A protein surface that mixes greasy side chains, charged groups and exposed backbone poses a double problem: a partner must cover the nonpolar parts while replacing the hydrogen bonds that polar groups would otherwise make with water. A site of this kind, formed by helices and loops of a helix-turn-helix transcriptional regulator from Pedobacter, was the target for an antibody Fv.

Target sequence: MKIGFILKELRSLKGATQQKIADILNVERSTYCKWETDKITVDVKRLQEIANIYGLDLEYMGRCVEAQKIISKNDVTRFILMAESKAKV

Starting Fv: VH: QVQLVQSGAEVKKPGASVKVSCKASGYTSSFALVVWVRQAPGQGLEWMGDLFPGQDKAFYSENFKGRVTMTRDTSTSTVYMELSSLRSEDTAVYYCARLTVLRPKKDHWGQGTLVTVSS VL: DIQMTQSPSSLSASVGDRVTITCQASQDIGRNLSWYQQKPGKAPKLLIYYTDYLKDGVPSRFSGSGSGQDYTLTISSLQPEDFATYYCLQDTIDSWTFGQGTKLEIK

This is the structural model for those sequences.
């Protein structure tokens, strides 16, 4: 399952460097870069931590993956910004 | 609904430290970001730094680096901002905010904590 | 460091007026610009995020626009409850910078 584009779009939307995201996660920048390029698989725990940086959850990330199959990559950015998180306490 | 309750007002002497708490009540939440902002009397808003509580990672404004520390206690849903080596210019209302980075739908601000530093 | 220059510093207007407040960033901030309203003795309240997204519950008379370095908050028909100080915030994940604020007074 490809997630790297969504990770890159989230980071790009907030104007962050790969180094900044890696620092937040306490990982090497090269590891994060490999996640963004789908060269290594991001595990569920790490995906949840990445989503949490942006105030999102795994349910929302799944919706982004599904939207990616239906709409153009140019429109995924708009989807990311407009869709509401369903995360509850 | 979420409420952020900050610790009460404090009066300090120059050179002392202050530790302001910010507690979320009403639910447990995985808010992505906690931000501390202060406002001196009659002045604008000034960012002090932020904490990613999930990763226990803080980033500080250069203006406060070396004097500010932000920490968390996950068992009580509380975050803290400690400012050391206080000066009269540090007299301000200190706000915490719990924010979502992309979706500020659930953004919440504390009520503010007045810290007065008297010479 | 990114600097934010907000204009005007203060503004007097009548109920029903169209009001425009601007912020200029020292560099391209990629539309990471929020607008806050603050009334005396209260915490700031988010109005708009990511340039032009209205936070839930904010009246539709508030709108935002801009790109690159130049951003605008517009109130299409000023209401008595809109007396406040308005701040822009550049909120890239790397750092945060507020504009100096615009005090909006009704004549």
């Amino acid at each position: 399952m490809k997630i790297g584009f969504i990770l890159k779009e989230l980071r790009s939307l907030k104007g962050a460097t790969q180094q900044k995201i890696a620092d937040i996660l306490n990982v090497e920048r090269s590891t994060y870069c490999k996640w963004e390029t789908d060269k290594i698989t991001v595990d569920v725990k790490r995906l949840q931590e990445i989503a949490n940086i942006y105030g999102l959850d795994l349910e929302y990330m799944g919706r982004c993956v599904e939207a990616q199959k239906i709409i153009s990559k140019n429109d995924v950015t708009r989807f990311i910004l407009m869709a509401e998180s369903k995360a509850k306490v | 609904q979420v409420q952020l309750v900050q610790s009460g007002a404090e009066v300090k002497k120059p050179g002392a430290s202050v530790k302001v708490s910010c507690k979320a009540s009403g639910y447990t939440s995985s808010f992505a970001l906690v931000v501390w902002v202060r406002q001196a009397p009659g002045q604008g808003l000034e960012w002090m730094g932020d904490l990613f509580p999930g990763q226990d990672k803080a980033f500080y404004s250069e203006n406060f680096k070396g004097r500010v520390t932000m920490t968390r206690d996950t068992s009580t849903s509380t975050v803290y901002m400690e400012l050391s080596s206080l000066r009269s210019e540090d007299t301000a209302v200190y706000y915490c905010a719990r924010l979502t980075v992309l979706r500020p739908k659930k953004d919440h601000w504390g009520q503010g904590t007045l810290v007065t530093v008297s010479s | 460091d990114i600097q934010m220059t907000q204009s005007p510093s203060s503004l007097s207007a009548s109920v029903g007026d169209r009001v425009t407040i601007t912020c200029q960033a020292s560099q391209d901030i990629g539309r990471n610009l929020s607008w806050y309203q603050q009334k005396p003795g209260k915490a700031p309240k988010l109005l708009i995020y990511y340039t032009d997204y209205l936070k839930d519950g904010v009246p539709s008379r508030f709108s935002g626009s801009g790109s690159g370095q130049d951003y605008t908050l517009t109130i299409s028909s000023l209401q008595p409850e809109d007396f406040a100080t308005y701040y822009c915030l550049q909120d890239t994940i790397d750092s945060w910078t507020f504009g100096q604020g615009t005090k909006l007074e009704i004549k």

Structures and outcomes alike were computed, each verdict resting on a prediction model's score for the interface and none on an experiment. Numbering ran sequentially along each chain; antibody residues carry VH or VL here, and unprefixed residues belong to the target. Each candidate was made from the parent, the best design up to that point.

The first swap, VH L99Y, changed a CDR-H3 leucine that had no consistent contact with the target. The candidate was superior by the score and became the parent. VH Tyr99 hydrogen-bonded to Lys14, which VL Asn32 and VL Asp91 had also engaged in the starting design. An additional polar partner for that lysine probably helped, although neighboring contacts shifted too.

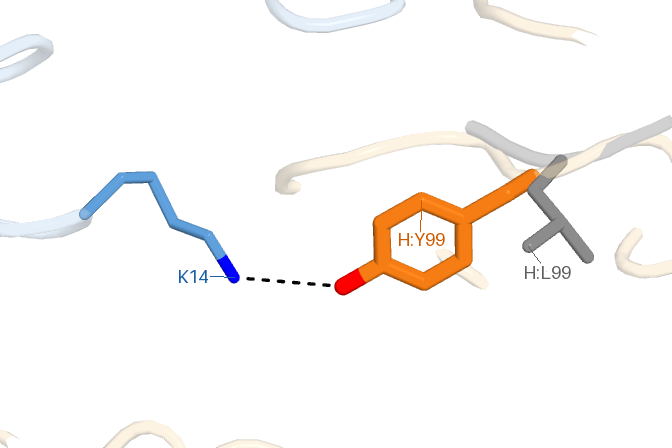
VH L99Y is shown beside Lys14, with the old side chain gray, the new one orange and target residues blue. Here and below, any dashes link polar atoms that lie close in one sampled model; the text counts only contacts that most of the models share.

VL D94Y replaced a CDR-L3 aspartate that only grazed Gly15 and Lys20. It was predicted to destabilize the complex greatly, and no reliable binding arrangement emerged. The ring may have been too bulky for the space beside the target's loop.

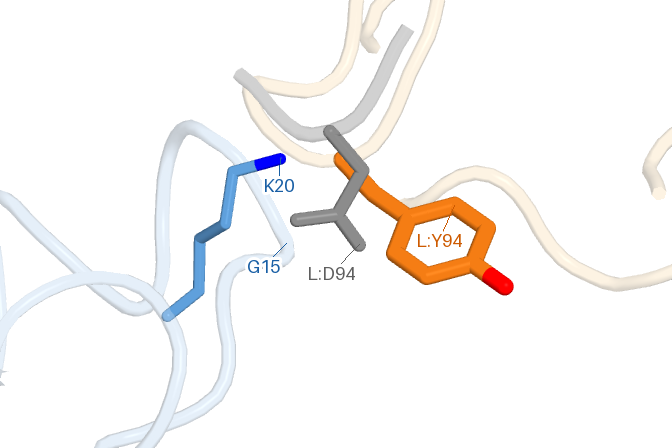
VL D94Y is shown with Gly15 and Lys20.

VL Y49D altered a framework tyrosine in marginal contact with Leu81 and Glu84. This candidate was far inferior by the score and could not be placed with confidence. Such faint contacts hardly explained the loss; repulsion from Glu84 or weakened support for the binding loops may have contributed.

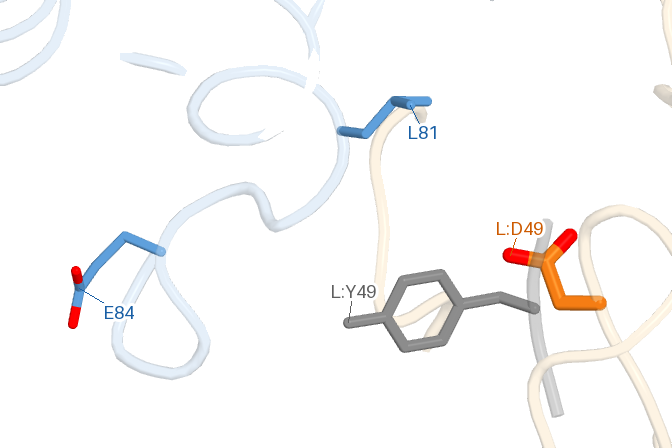
VL Y49D is shown with Leu81 and Glu84.

The next candidate combined VH V101I, L102Q and R103K with VL N32L. VH Val101 and VH Leu102 had rested against Lys14 and Tyr54, VH Arg103 had touched Leu56, Tyr60, Ala83 and Glu84, and VL Asn32 had hydrogen-bonded to Lys14 and the Leu13 backbone. The set was predicted to be strongly destabilizing, and its placement was uncertain. Disturbing both packing and hydrogen bonding around Lys14 was a plausible cause, but no single swap could be blamed.

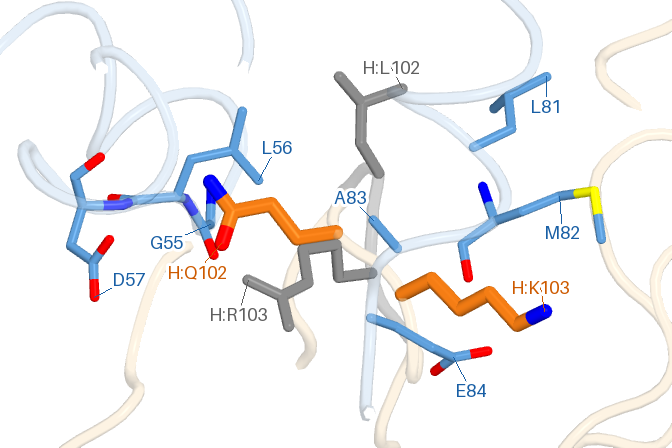
VH L102Q and R103K are laid onto the parent's pose, near Leu56, Ala83 and Glu84.

VL I93A shortened a CDR-L3 side chain that lay against Lys14, Lys20 and Tyr54. By the score it was far inferior, and it yielded no trustworthy structure. Alanine was presumably too small to cover the tyrosine ring and the hydrocarbon stems of the lysines.

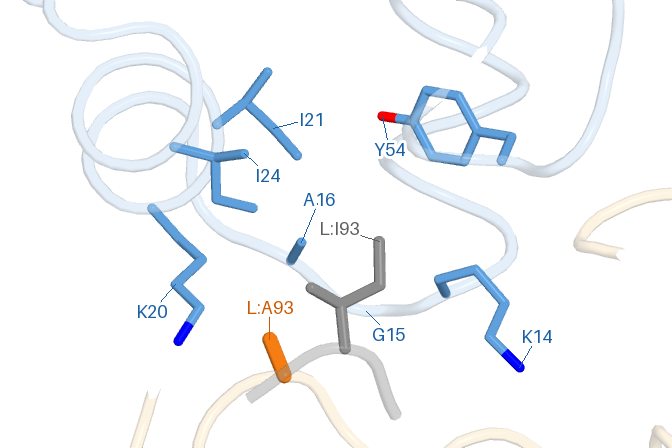
VL I93A is laid onto the parent's pose, near Lys14, Lys20 and Tyr54.

VL I93L exchanged the same isoleucine for its isomer. This swap was predicted to stabilize the complex and was carried forward. VL Leu93 touched Ala16 and formed a main-chain hydrogen bond with Lys14, while the VH Val101 backbone also bonded to that lysine. Moving the branch away from the backbone may have let the loop settle more closely without sacrificing nonpolar bulk.

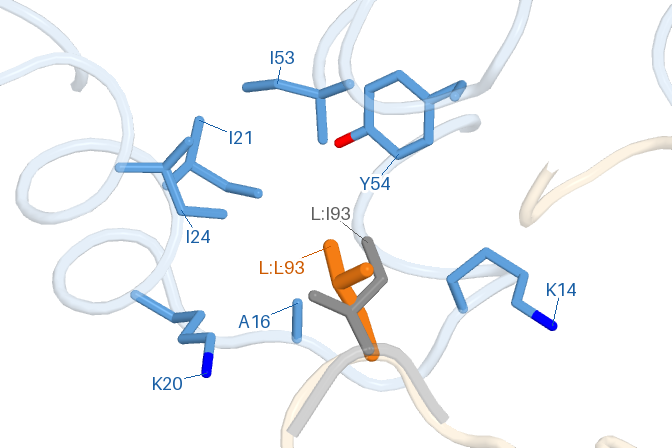
VL I93L is shown with Lys14, Ala16, Lys20 and Tyr54.

VH T100I removed the hydroxyl from a CDR-H3 residue resting on Gly55. The score was essentially unchanged, and the parent was kept. The isoleucine only brushed Tyr54 and Gly55, suggesting that this side chain contributed little.

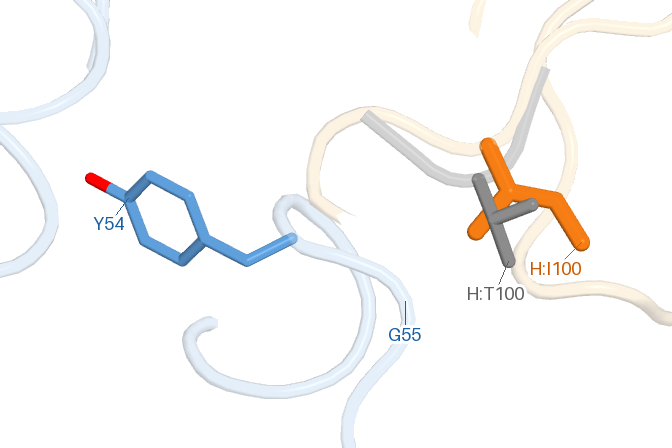
VH T100I is shown with Tyr54 and Gly55.

VH T100I then recurred alongside VH F31N, G54M and R103S. In the parent, VH Phe31 touched Asn52, VH Arg103 touched Glu84, and VH Gly54 had no lasting partner. The combination was superior by the score and became the parent. VH Met54 lay against Glu49 and Asn52, while VH Gln55 and the VH Ser30 backbone gained hydrogen bonds to Asn52. VH Ser103 still met Glu84, and the other new residues made only glancing contact. A closer fit around Asn52 was a likely reason, though no individual swap could be credited.

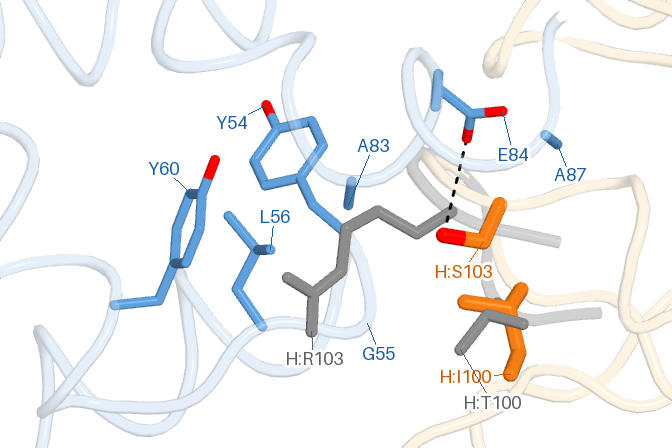
VH R103S and T100I are shown with Tyr54, Gly55, Ala83 and Glu84.

VL D94N neutralized an aspartate that by now touched Ala16 and Lys20 and hydrogen-bonded to the Thr17 backbone. The candidate scored level with the parent and was not retained. Asparagine kept the Thr17 bond and added one to the Gly15 backbone. Taken with the tyrosine result, this suggested that compact polarity mattered more than charge.

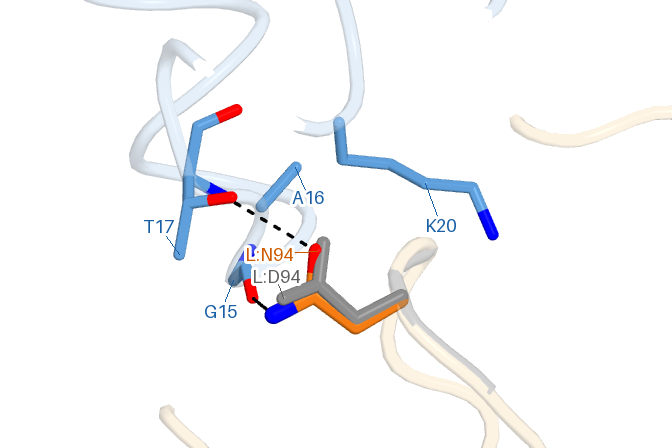
VL D94N is shown with Gly15, Ala16, Thr17 and Lys20.

Another candidate carried VH S30R, F52V and L102Y with VL Y53Q. VH Ser30 had bonded to Asn52, VH Phe52 had covered Ile24, and VH Leu102 had nestled among Lys14, Tyr54 and Leu56; VL Tyr53 lacked a regular contact. The predicted effect was neutral, so the parent stayed. VH Tyr102 kept the leucine's contacts and reached Leu10 and Ile80, and VH Val52 still touched Ile24, but contacts with Asn52 were lost. Gains and losses may have cancelled.

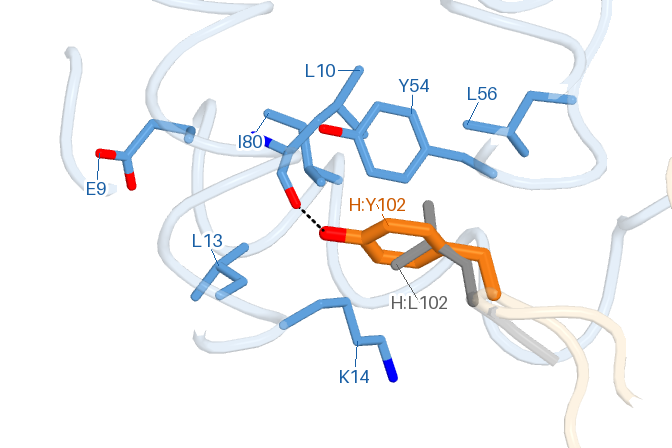
VH L102Y is shown with Leu10, Lys14, Tyr54, Leu56 and Ile80.

VH L102K, at the same nestled leucine, came with VL L54A, T92I and L93I. VL Leu54 had no persistent contact, VL Thr92 touched Gly15, and VL Leu93 met Lys14, Ala16, Ile53 and Tyr54. Together the swaps were predicted to destabilize the complex severely, leaving no dependable pose. A charge in the leucine's largely nonpolar surroundings may have been costly, but its effect was not isolated.

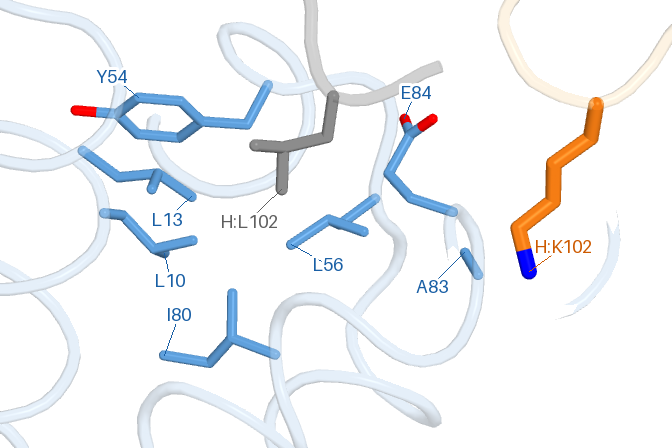
VH L102K is laid onto the parent's pose, among Leu10, Tyr54, Leu56 and Ile80.

VL Y53R put a positive charge at a CDR-L2 position with no regular partner. The score hardly moved, and the swap was dropped. The arginine formed a salt bridge with Glu84, whose benefit may have been offset by the cost of stripping water from both charges.

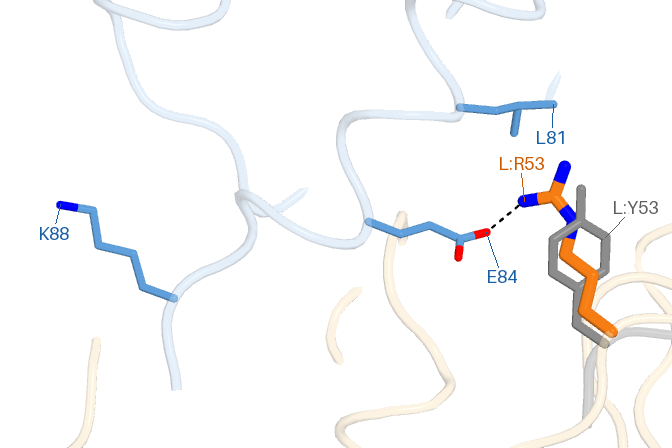
VL Y53R is shown with Leu81, Glu84 and Lys88.

VH M54H, Q55L and F59H were tried with VL Y50L. VH Met54 and VH Gln55 had engaged Glu49 and Asn52, VH Phe59 had covered Lys20, Asp23 and Ile24, and VL Tyr50 had leaned on Leu13. The candidate was inferior by the score. VH His54 found no steady partner, VH Leu55 touched Glu49 without hydrogen bonding, VH His59 lost Asp23, and VL Leu50 lost Leu13. The decline probably reflected some combination of these losses.

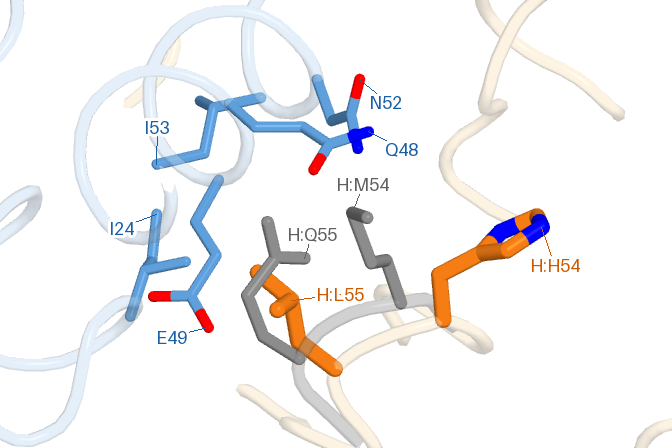
VH Q55L and M54H are shown with Ile24, Glu49 and Asn52.

VH K57V, L102I and S103R were combined with VL N32F. VH Lys57 had skimmed Asp23 and Ile24, VH Leu102 had paired its backbone with that of Tyr54, VH Ser103 had touched Glu84, and VL Asn32 had bonded to Leu13 and Lys14. A large destabilization was predicted. VH Val57 met Ile24 and VH Arg103 grazed Glu84, while VH Ile102 and VL Phe32 still touched the target but lacked their predecessors' hydrogen bonds. Nonpolar contact apparently could not replace those bonds, although the swaps were not separated.

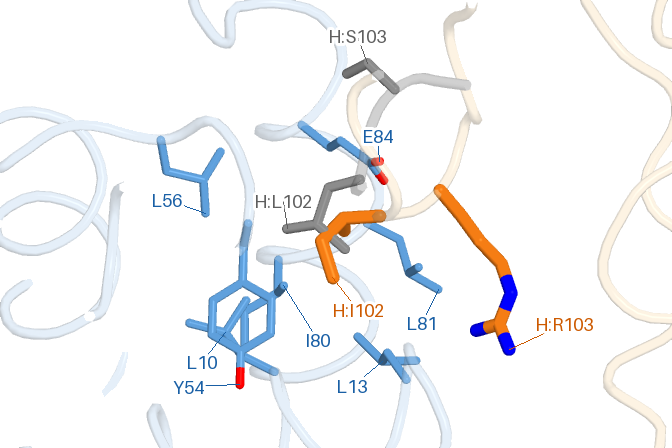
VH L102I and S103R are shown with Leu10, Tyr54, Leu81 and Glu84.

VH Q55N shortened a glutamine that touched Ile24 and bonded to Asn52 and the Glu49 backbone. It scored about the same as the parent, which was kept. Asparagine bonded to the Ile24 backbone instead, perhaps compensating for the lost partners.

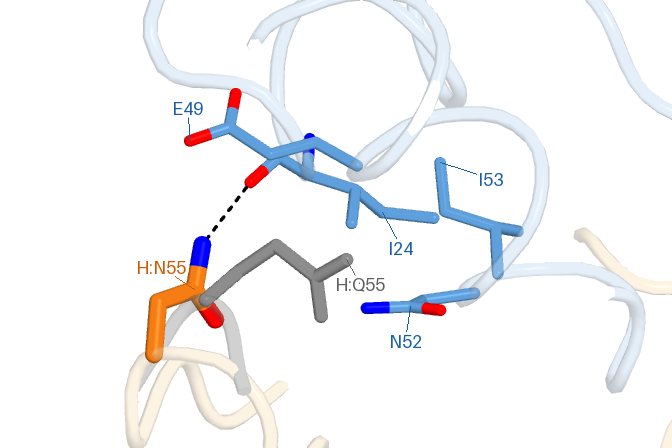
VH Q55N is shown with Ile24, Glu49, Asn52 and Ile53.

The best design overall thus carried VH F31N, G54M, L99Y, T100I and R103S with VL I93L. It was far superior to the starting Fv by the score, and its interface was predicted with confidence.

Final Fv: VH: QVQLVQSGAEVKKPGASVKVSCKASGYTSSNALVVWVRQAPGQGLEWMGDLFPMQDKAFYSENFKGRVTMTRDTSTSTVYMELSSLRSEDTAVYYCARYIVLSPKKDHWGQGTLVTVSS VL: DIQMTQSPSSLSASVGDRVTITCQASQDIGRNLSWYQQKPGKAPKLLIYYTDYLKDGVPSRFSGSGSGQDYTLTISSLQPEDFATYYCLQDTLDSWTFGQGTKLEIK

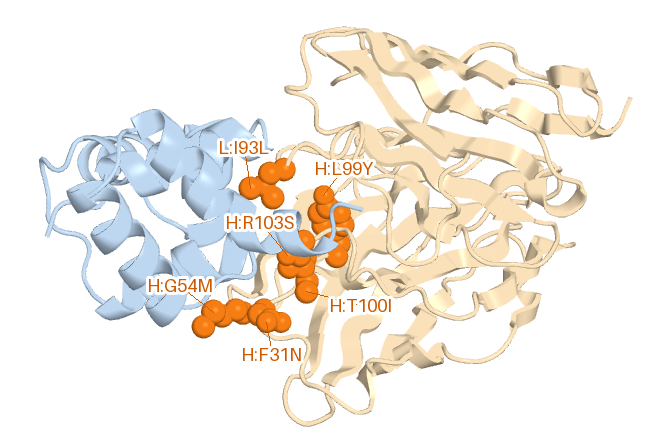
The final complex is shown with the target pale blue, the Fv pale orange and the changed side chains as orange spheres.

The predictions favored a binder that surrounded Lys14 and the adjoining loop with hydrogen-bonding partners: tyrosine at VH 99, asparagine at VL 32, and aspartate or asparagine at VL 94. Beside Tyr54 they favored nonpolar bulk, with leucine preferred to isoleucine or alanine at VL 93, valine retained at VH 101, and leucine, or possibly tyrosine, at VH 102. Methionine at VH 54 and an amide at VH 55 suited the patch around Glu49, Asn52 and Ile24, with phenylalanines at VH 52 and 59 covering Ile24. An added salt bridge to Glu84 brought no predicted gain. The computations argued against a bulky ring at VL 94, a truncated VL 93 and aspartate at VL 49 and, less certainly because those swaps came in groups, against glutamine or lysine at VH 102 and nonpolar side chains at VL 32.